# Editing a nanobody against a Streptomyces DUF402 domain-containing protein

Target sequence: MTDRPMELRGFAAALAVRLPGTWTSHYHQHAAYPEQFALGNRVWDLGHVHWAVTQFVLRHDAELNGSHGQRLYVIERPLKPGQFLVTPLQPSVEIDYFDDVDEPSGIAVPGDPARAAAAVARRLLPRYQHALAAVRRNSPTARTGQPAPSTRNTLPLADGLPTRPSSGHAPYLR

Starting nanobody, the binder (both chains are numbered sequentially): DVQLQASGGGSVQAGGSLRLSCVASQNLSIGYYLGWYRQVPGSQRERVALIQTFTITYAGSVEGRFTISRDNAKNSIYLQMNNLKPEDSAVYYCRAQRSRSYWGQGTQVTVSS

Co-folded model of the target and the binder:
């Protein structure tokens, strides 16, 4: 009984109550593959976790919401039963404000929520909070005290249709 | 460092088409946000199109006329521009962004009436 990996919903809830500060967990069961795109598009780790969300059909994911707009994304680690990936989500600002900010990488964590929380607090949160502060300082409001001039009148095309990878990519979407 | 080489600009009459290309010095298949920007001298640089993980975004002034695409085997990004208008005249820059931004040198597009 205790030998089974914790399910994502329970793991996310257990992680949220163990992280420093106040966090809530939100579990999402995907009825269809495009439902993964809403949070997957905001994954700040543009390496391993980006690979995970673009190469696999996840069928569910979870989000942890903390104070001051902090958001973490939690999924089962593809091909590694019993492990999870935890990564920051990008703040909802223009992509230009991410210039010269090192993206905070996600981490793989064990299925034990106490060990996972310790790893997230030690290895992820400091880098995430530093990166988040840097993006906010790049904001025209934070840097100059003035609102950013509008240079766009287009909304994102967030319907979840990815650009098909070239012939050099492994197939990953069905 | 990633180096980007933009090409395909030129002069065209209104209503015409051009295809811009941007070739990267290394593989862009993992983790880069890819975009095209344009700038008229004396104005702020405007984002024209952006590829993120699962979304493509266009400036409202070009939506329906421009299409951004990528070919990862050729390390290339493209901007197909149809039904061009004089107000589309600008220098067009490609951009690849991960933690740092890398910019192409620009390619001039001139659309005459």
């Amino acid at each position: 009984m205790t030998d089974r990996p914790m399910e994502l919903r329970g793991f996310a809830a257990a992680l949220a109550v163990r992280l420093p500060g106040t966090w809530t967990s939100h579990y999402h069961q995907h009825a269809a593959y495009p439902e993964q795109f809403a949070l997957g598009n905001r994954v700040w780790d543009l390496g391993h976790v980006h690979w995970a969300v673009t190469q696999f059909v996840l069928r569910h994911d979870a989000e942890l919401n903390g104070s001051h707009g902090q958001r973490l994304y939690v999924i089962e680690r593809p091909l590694k039963p019993g492990q999870f990936l935890v990564t920051p989500l990008q703040p909802s600002v223009e992509i230009d404000y991410f210039d010269d900010v090192d993206e905070p990488s996600g981490i793989a964590v064990p299925g034990d929520p106490a060990r996972a929380a310790a790893a997230v607090a030690r290895r992820l949160l400091p880098r995430y909070q530093h990166a988040l502060a840097a993006v906010r300082r790049n904001s025209p409001t934070a840097r100059t005290g003035q609102p950013a001039p509008s240079t766009r009148n287009t909304l994102p095309l967030a319907d979840g249709l990815p650009t098909r990878p070239s012939s050099g990519h492994a197939p990953y979407l069905r | 460092d990633v180096q980007l080489q933009a090409s395909g600009g030129g002069s065209v009459q209104a209503g015409g088409s051009l295809r811009l290309s941007c070739v990267a010095s290394q593989n862009l298949s993992i983790g880069y946000y890819l975009g095209w920007y344009r700038q008229v001298p004396g104005s702020q640089r405007e984002r024209v199109a952006l590829i993120q993980t699962f979304t493509i975004t266009y400036a409202g002034s070009v939506e329906g006329r421009f299409t951004i695409s990528r070919d990862n085997a050729k390390n290339s990004i493209y901007l197909q521009m149809n039904n061009l208008k004089p107000e589309d005249s600008a220098v067009y820059y490609c951009r690849a962004q991960r933690s740092r931004s890398y910019w192409g040198q620009g390619t001039q597009v001139t659309v005459s009436s």

All structures and binding outcomes here are computer predictions, not measurements.

## CDR1 and CDR3 beside target L46

The first round makes Y33W in CDR1. Binder Y33 lies against target L46 and I95 and hydrogen-bonds to target Q90. According to the prediction, the variant binds far worse than the parent sequence, the best design so far. No reliable pose emerges, perhaps because the loop, with its present neighbours, cannot accommodate the larger ring. The edit is dropped.

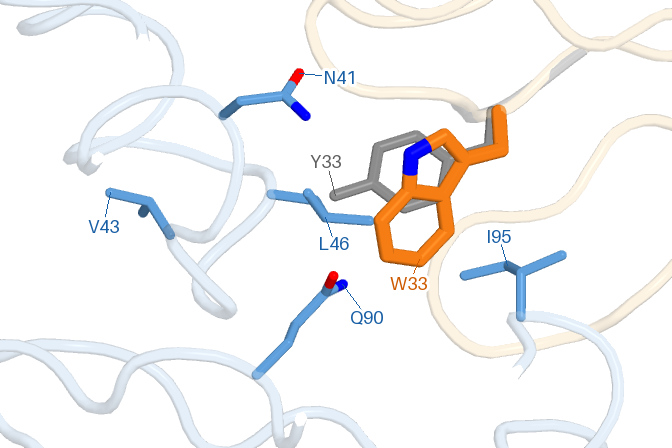
Y33W near target L46, Q90 and I95, with the old side chain gray, the new one orange and target residues blue. Dashes in these pictures mark polar contacts in a single prediction; the text follows the consensus of the predictions, so the two can differ.

R98L alters a CDR3 arginine that rests on target L46 and forms a salt bridge with target E103. With this edit, the binder's predicted hold loosens sharply. The variant cannot be placed with confidence, probably because leucine offers the glutamate no positive charge. R98 stays.

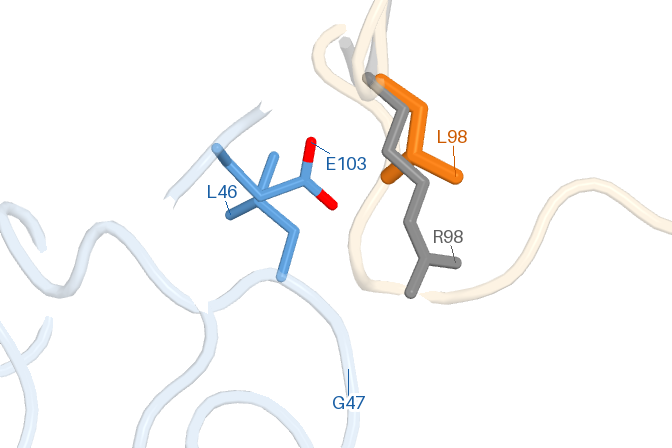
R98L beside target L46 and E103.

G31F adds a ring to CDR1, where the glycine only grazes target L46 and H50. The edit pushes computed binding steeply upward and enters the parent sequence. F31 itself merely brushes target L46, but the pose shifts: binder Y32 now meets target W44 and D45 and hydrogen-bonds to the D45 backbone. Binder Y33 leaves target L46, and binder Y37 loses its hydrogen bond to target D96. The benefit seems indirect, perhaps because replacing a flexible glycine reseats the loop.

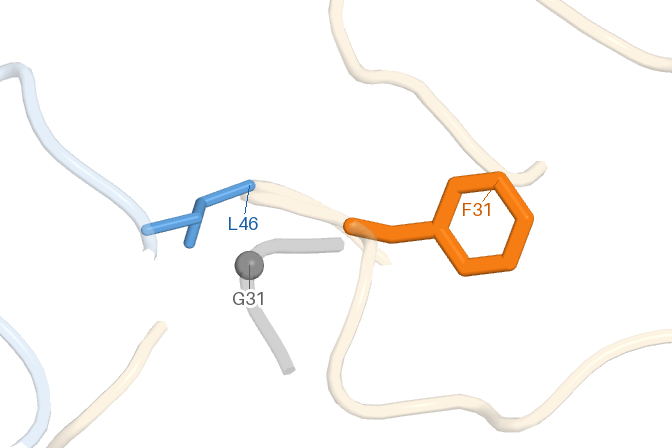
G31F next to target L46.

Y32F removes the hydroxyl from the neighbouring tyrosine, which lies against target W44, D45, L46 and E103 and hydrogen-bonds to E103 and the D45 backbone. The variant is predicted to bind better than the parent sequence, so Y32F joins G31F. The ring keeps the same partners without the hydrogen bonds, and a shift in pose brings binder S99 against target D102. The hydroxyl's bonds may not have repaid the cost of taking it out of water.

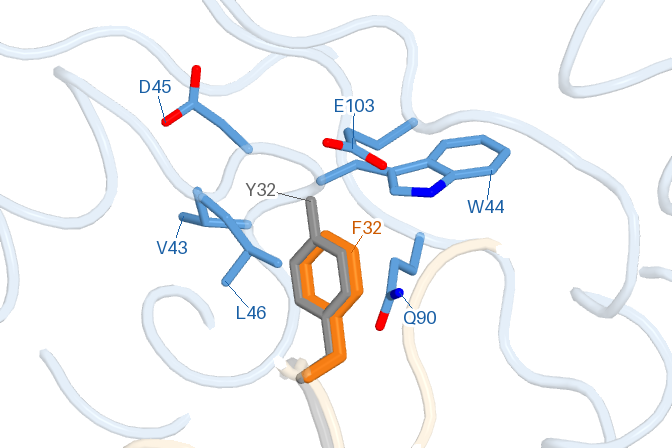
Y32F among target W44, D45, L46 and E103.

## CDR2 and the surface around target I95

T57G strips the side chain from a CDR2 threonine with no steady target contact. The modelled grip loosens, and the edit is discarded. Glycine just reaches target L157, while the pose moves and binder Q97 slips off target I95. Threonine may help indirectly by stiffening the backbone.

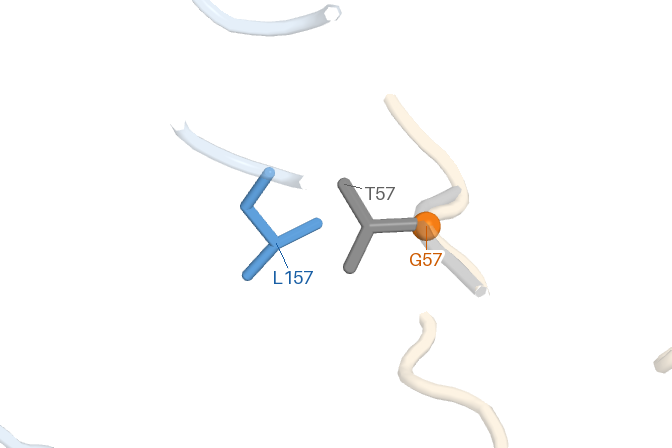
T57G near target L157.

R95F replaces a CDR3 arginine that leans on target I95 and forms salt bridges with target D96 and D99. This pushes predicted binding downward, so R95 remains. In the shifted pose, phenylalanine still contacts target I95 but cannot pair with the aspartates, which likely explains the loss.

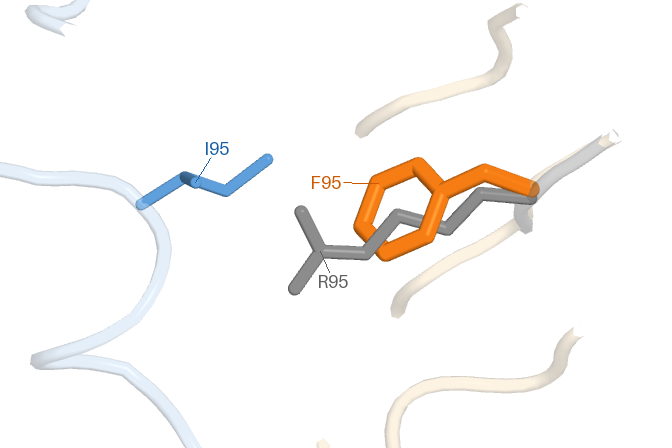
R95F beside target I95.

Y33A cuts back the CDR1 tyrosine, which now hydrogen-bonds to target Q90 and rests on target I95. By the prediction, the variant binds far worse than the parent sequence and is set aside. Alanine still touches target I95 but loses Q90. As the pose adjusts, binder Q97 and S99 gain hydrogen bonds to the backbone of target I95 and V101 respectively, yet these apparently cannot replace a large ring.

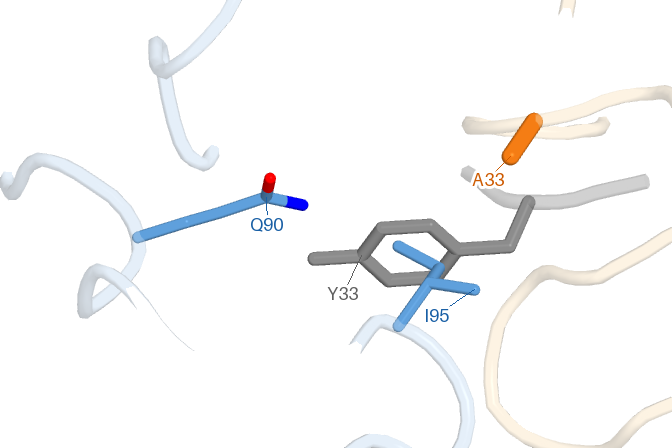
Y33A with target Q90 and I95.

Q52F puts an aromatic ring in CDR2, where the glutamine only skims target N41. The expected hold weakens greatly, and Q52 is retained. No dependable pose is found. So light an original contact does not explain the loss, though the rigid ring might crowd the interface.

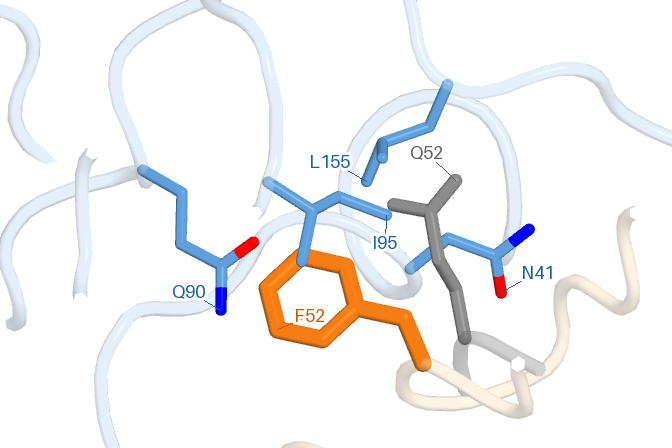
Q52F near target N41, Q90, I95 and L155.

R95G removes the whole side chain that links CDR3 to target I95, D96 and D99. The edit drives computed binding far downward and is not kept. Glycine makes no steady contact, binder L50 leaves target I95, and binder Q97 loses its hydrogen bond to target D99. The shifted pose adds contacts, including binder F32 with target Q90, but losing both charge and bulk probably outweighs them.

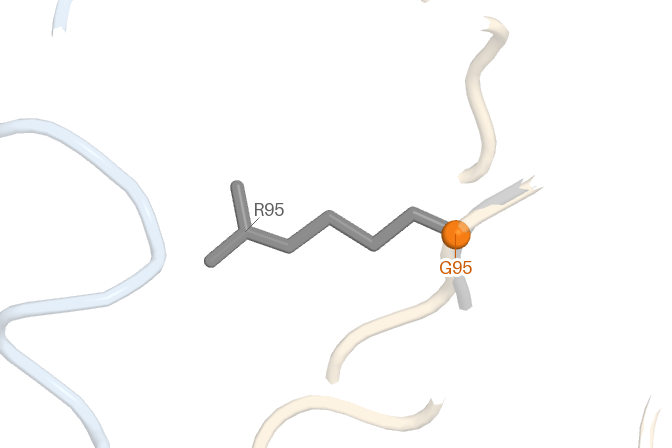
R95G, with no target residue close enough to be drawn.

R95A leaves a methyl group in place of the same arginine and its contacts with target I95, D96 and D99. This variant is predicted to bind far worse than the parent sequence, which keeps R95. Alanine scarcely reaches target I95, and binder L50 and Q97 lose the same contacts as with glycine. Binder F32 and Y33 settle against target Q90, and binder Y37 against target I95, without making up the deficit. Phenylalanine's smaller penalty suggests that bulk supplies part of arginine's value and charge the rest.

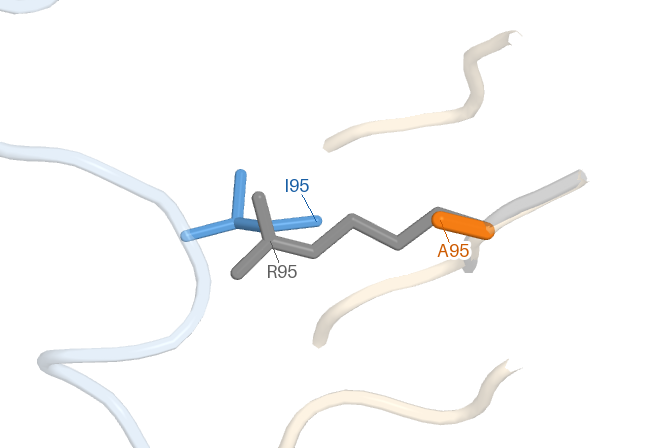
R95A beside target I95.

## The aromatic contacts and the CDR3 edge

F54L changes the CDR2 ring that nestles among target F37, G40, N41, V53 and T54, all in helices, while its backbone hydrogen-bonds to N41. The predicted grip slackens greatly, and the edit is dropped. Leucine reaches only target F37 and N41. The pose moves, and the backbone hydrogen bonds from binder positions 53 and 54 to target N41 disappear. Hydrophobicity alone seems insufficient without a broad ring to fill the site.

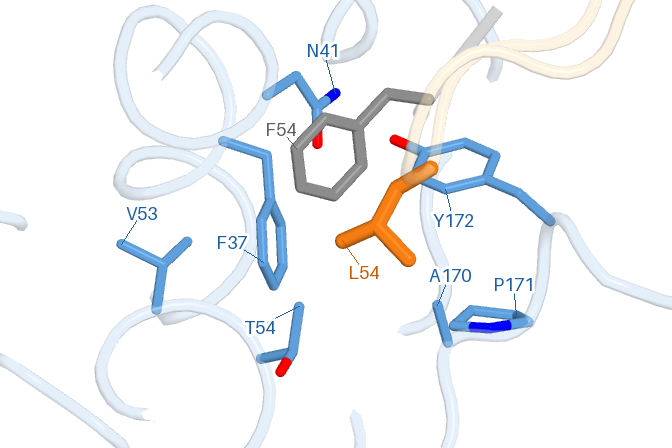
F54L with target F37, N41, V53 and T54.

Y33H offers a smaller ring in place of the tyrosine touching target Q90 and I95. It pushes modelled binding downward and is not carried forward. Histidine keeps target I95 but loses Q90. In the altered pose, binder Q97 bonds to the backbone of target I95, and binder S99 leaves target D102. The penalty is milder than alanine's, consistent with a need for ring surface here.

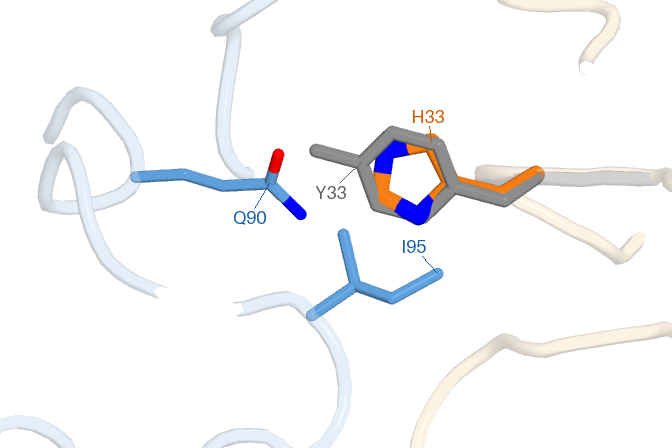
Y33H beside target Q90 and I95.

F32D puts a carboxylate where the CDR1 ring contacts target W44, D45, L46 and E103. The prediction has the variant binding far worse than the parent sequence, so F32 stays. No trustworthy pose results. Aspartate gives up the ring's nonpolar surface and is probably repelled by target D45 and E103.

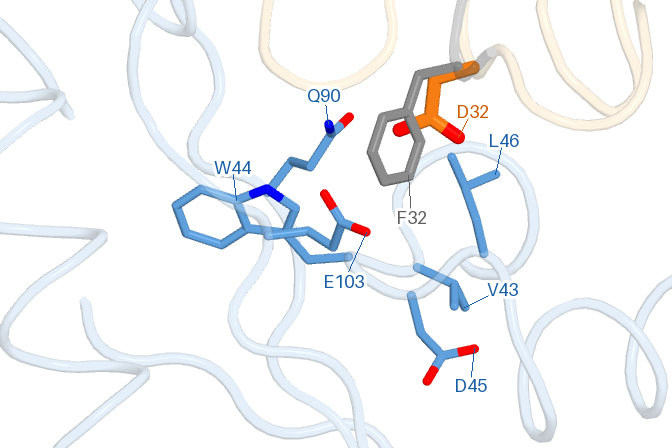
F32D among target W44, D45, L46 and E103.

R98W exchanges the arginine that touches target L46 and pairs with target E103 for a large neutral ring. The computed hold becomes much looser, and R98 is kept. Tryptophan has only glancing contact with target L46 and no salt bridge. In the shifted pose, binder S99 bonds to the backbone of target V101 but leaves target D102, and binder Q97 leaves target I95. As with leucine, hydrophobic bulk seems a poor substitute for positive charge.

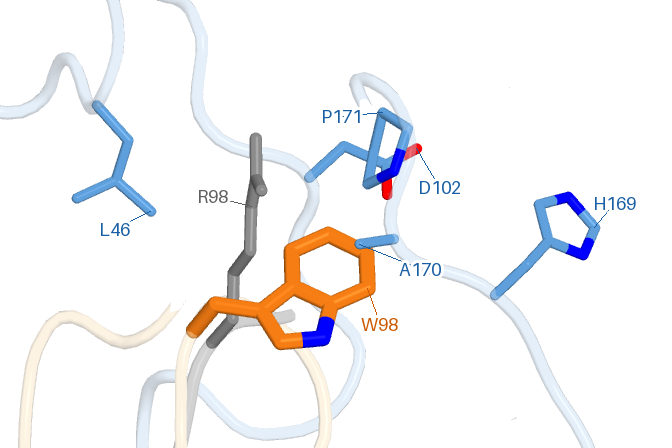
R98W near target L46 and D102.

F54S puts a small polar residue in place of the ring held by target F37, G40, N41, V53 and T54. Predicted binding falls steeply, and the edit is discarded. The binder finds no convincing placement, presumably because serine fills even less of the site than leucine.

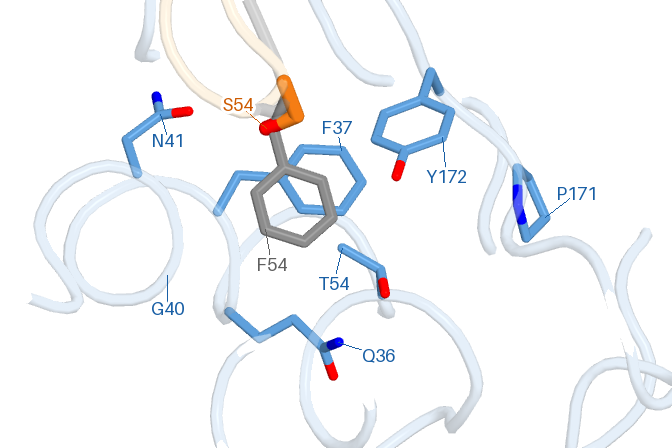
F54S near target F37, G40, N41 and T54.

Y33W is now made in a parent sequence carrying G31F/Y32F, where the tyrosine contacts target I95 and hydrogen-bonds to target Q90. According to the prediction, the variant binds better than that parent, and the edit is kept. Tryptophan lies against target Q90 and I95 and extends to F98. The pose shifts: binder Q97 trades its contacts with target I95 and D99 for a hydrogen bond to the I95 backbone, and binder S99 bonds to the backbone of target V101.

The extra ring surface probably helps, continuing the trend from alanine through histidine to tyrosine. Yet the same edit fares far worse in the first round. G31F/Y32F may have positioned the loop to accept it, although no variant shows which of those edits is responsible.

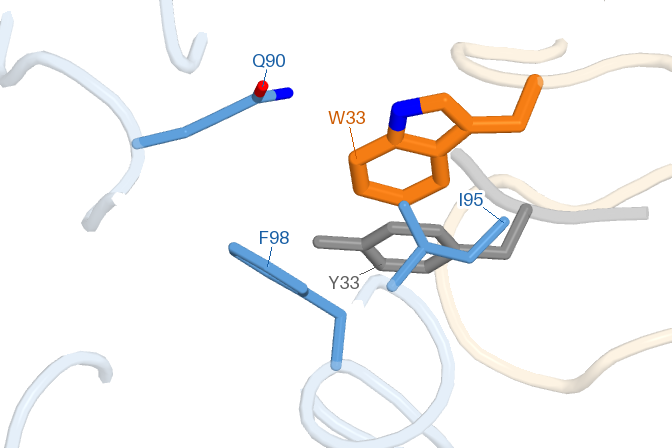
Y33W with target Q90, I95 and F98.

## What this target wants from a binder

The best design carries G31F/Y32F/Y33W. It has a confidently modelled interface and is predicted to bind far better than the starting nanobody.

Final sequence: DVQLQASGGGSVQAGGSLRLSCVASQNLSIFFWLGWYRQVPGSQRERVALIQTFTITYAGSVEGRFTISRDNAKNSIYLQMNNLKPEDSAVYYCRAQRSRSYWGQGTQVTVSS

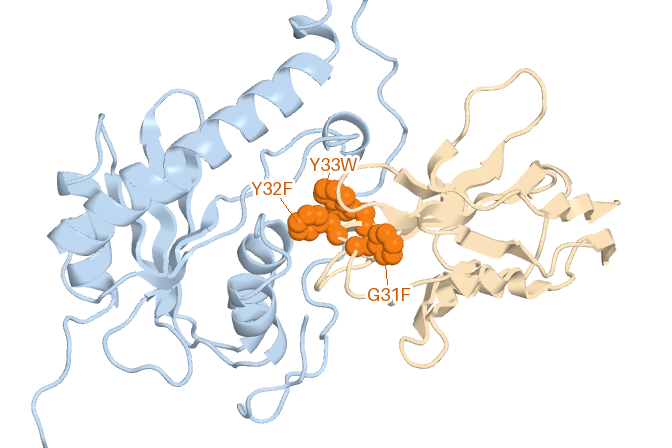
The whole final complex, with the target pale blue, the binder pale orange and the side chains that differ from the start as orange spheres.

The predictions favor aromatic rings at binder positions 32, 33 and 54. F32 covers the target loop at W44 to L46, W33 spans target Q90, I95 and F98, and F54 fills the helical site around target F37 and V53. F31 appears to help by setting the pose, and tryptophan at 33 is favored only in the edited CDR1.

In CDR3, the predictions favor arginines facing the target's acidic residues, with binder R95 paired to target D96 and binder R98 to target E103. Binder R100 also pairs with target D100, though it is never varied.

The changes to avoid, on these predictions, are neutral replacements at binder 95 or 98, smaller side chains at 33 or 54, and negative charge at 32. Phenylalanine at 52 and glycine at 57 are also disfavored, even though the original residues there make little contact with the target.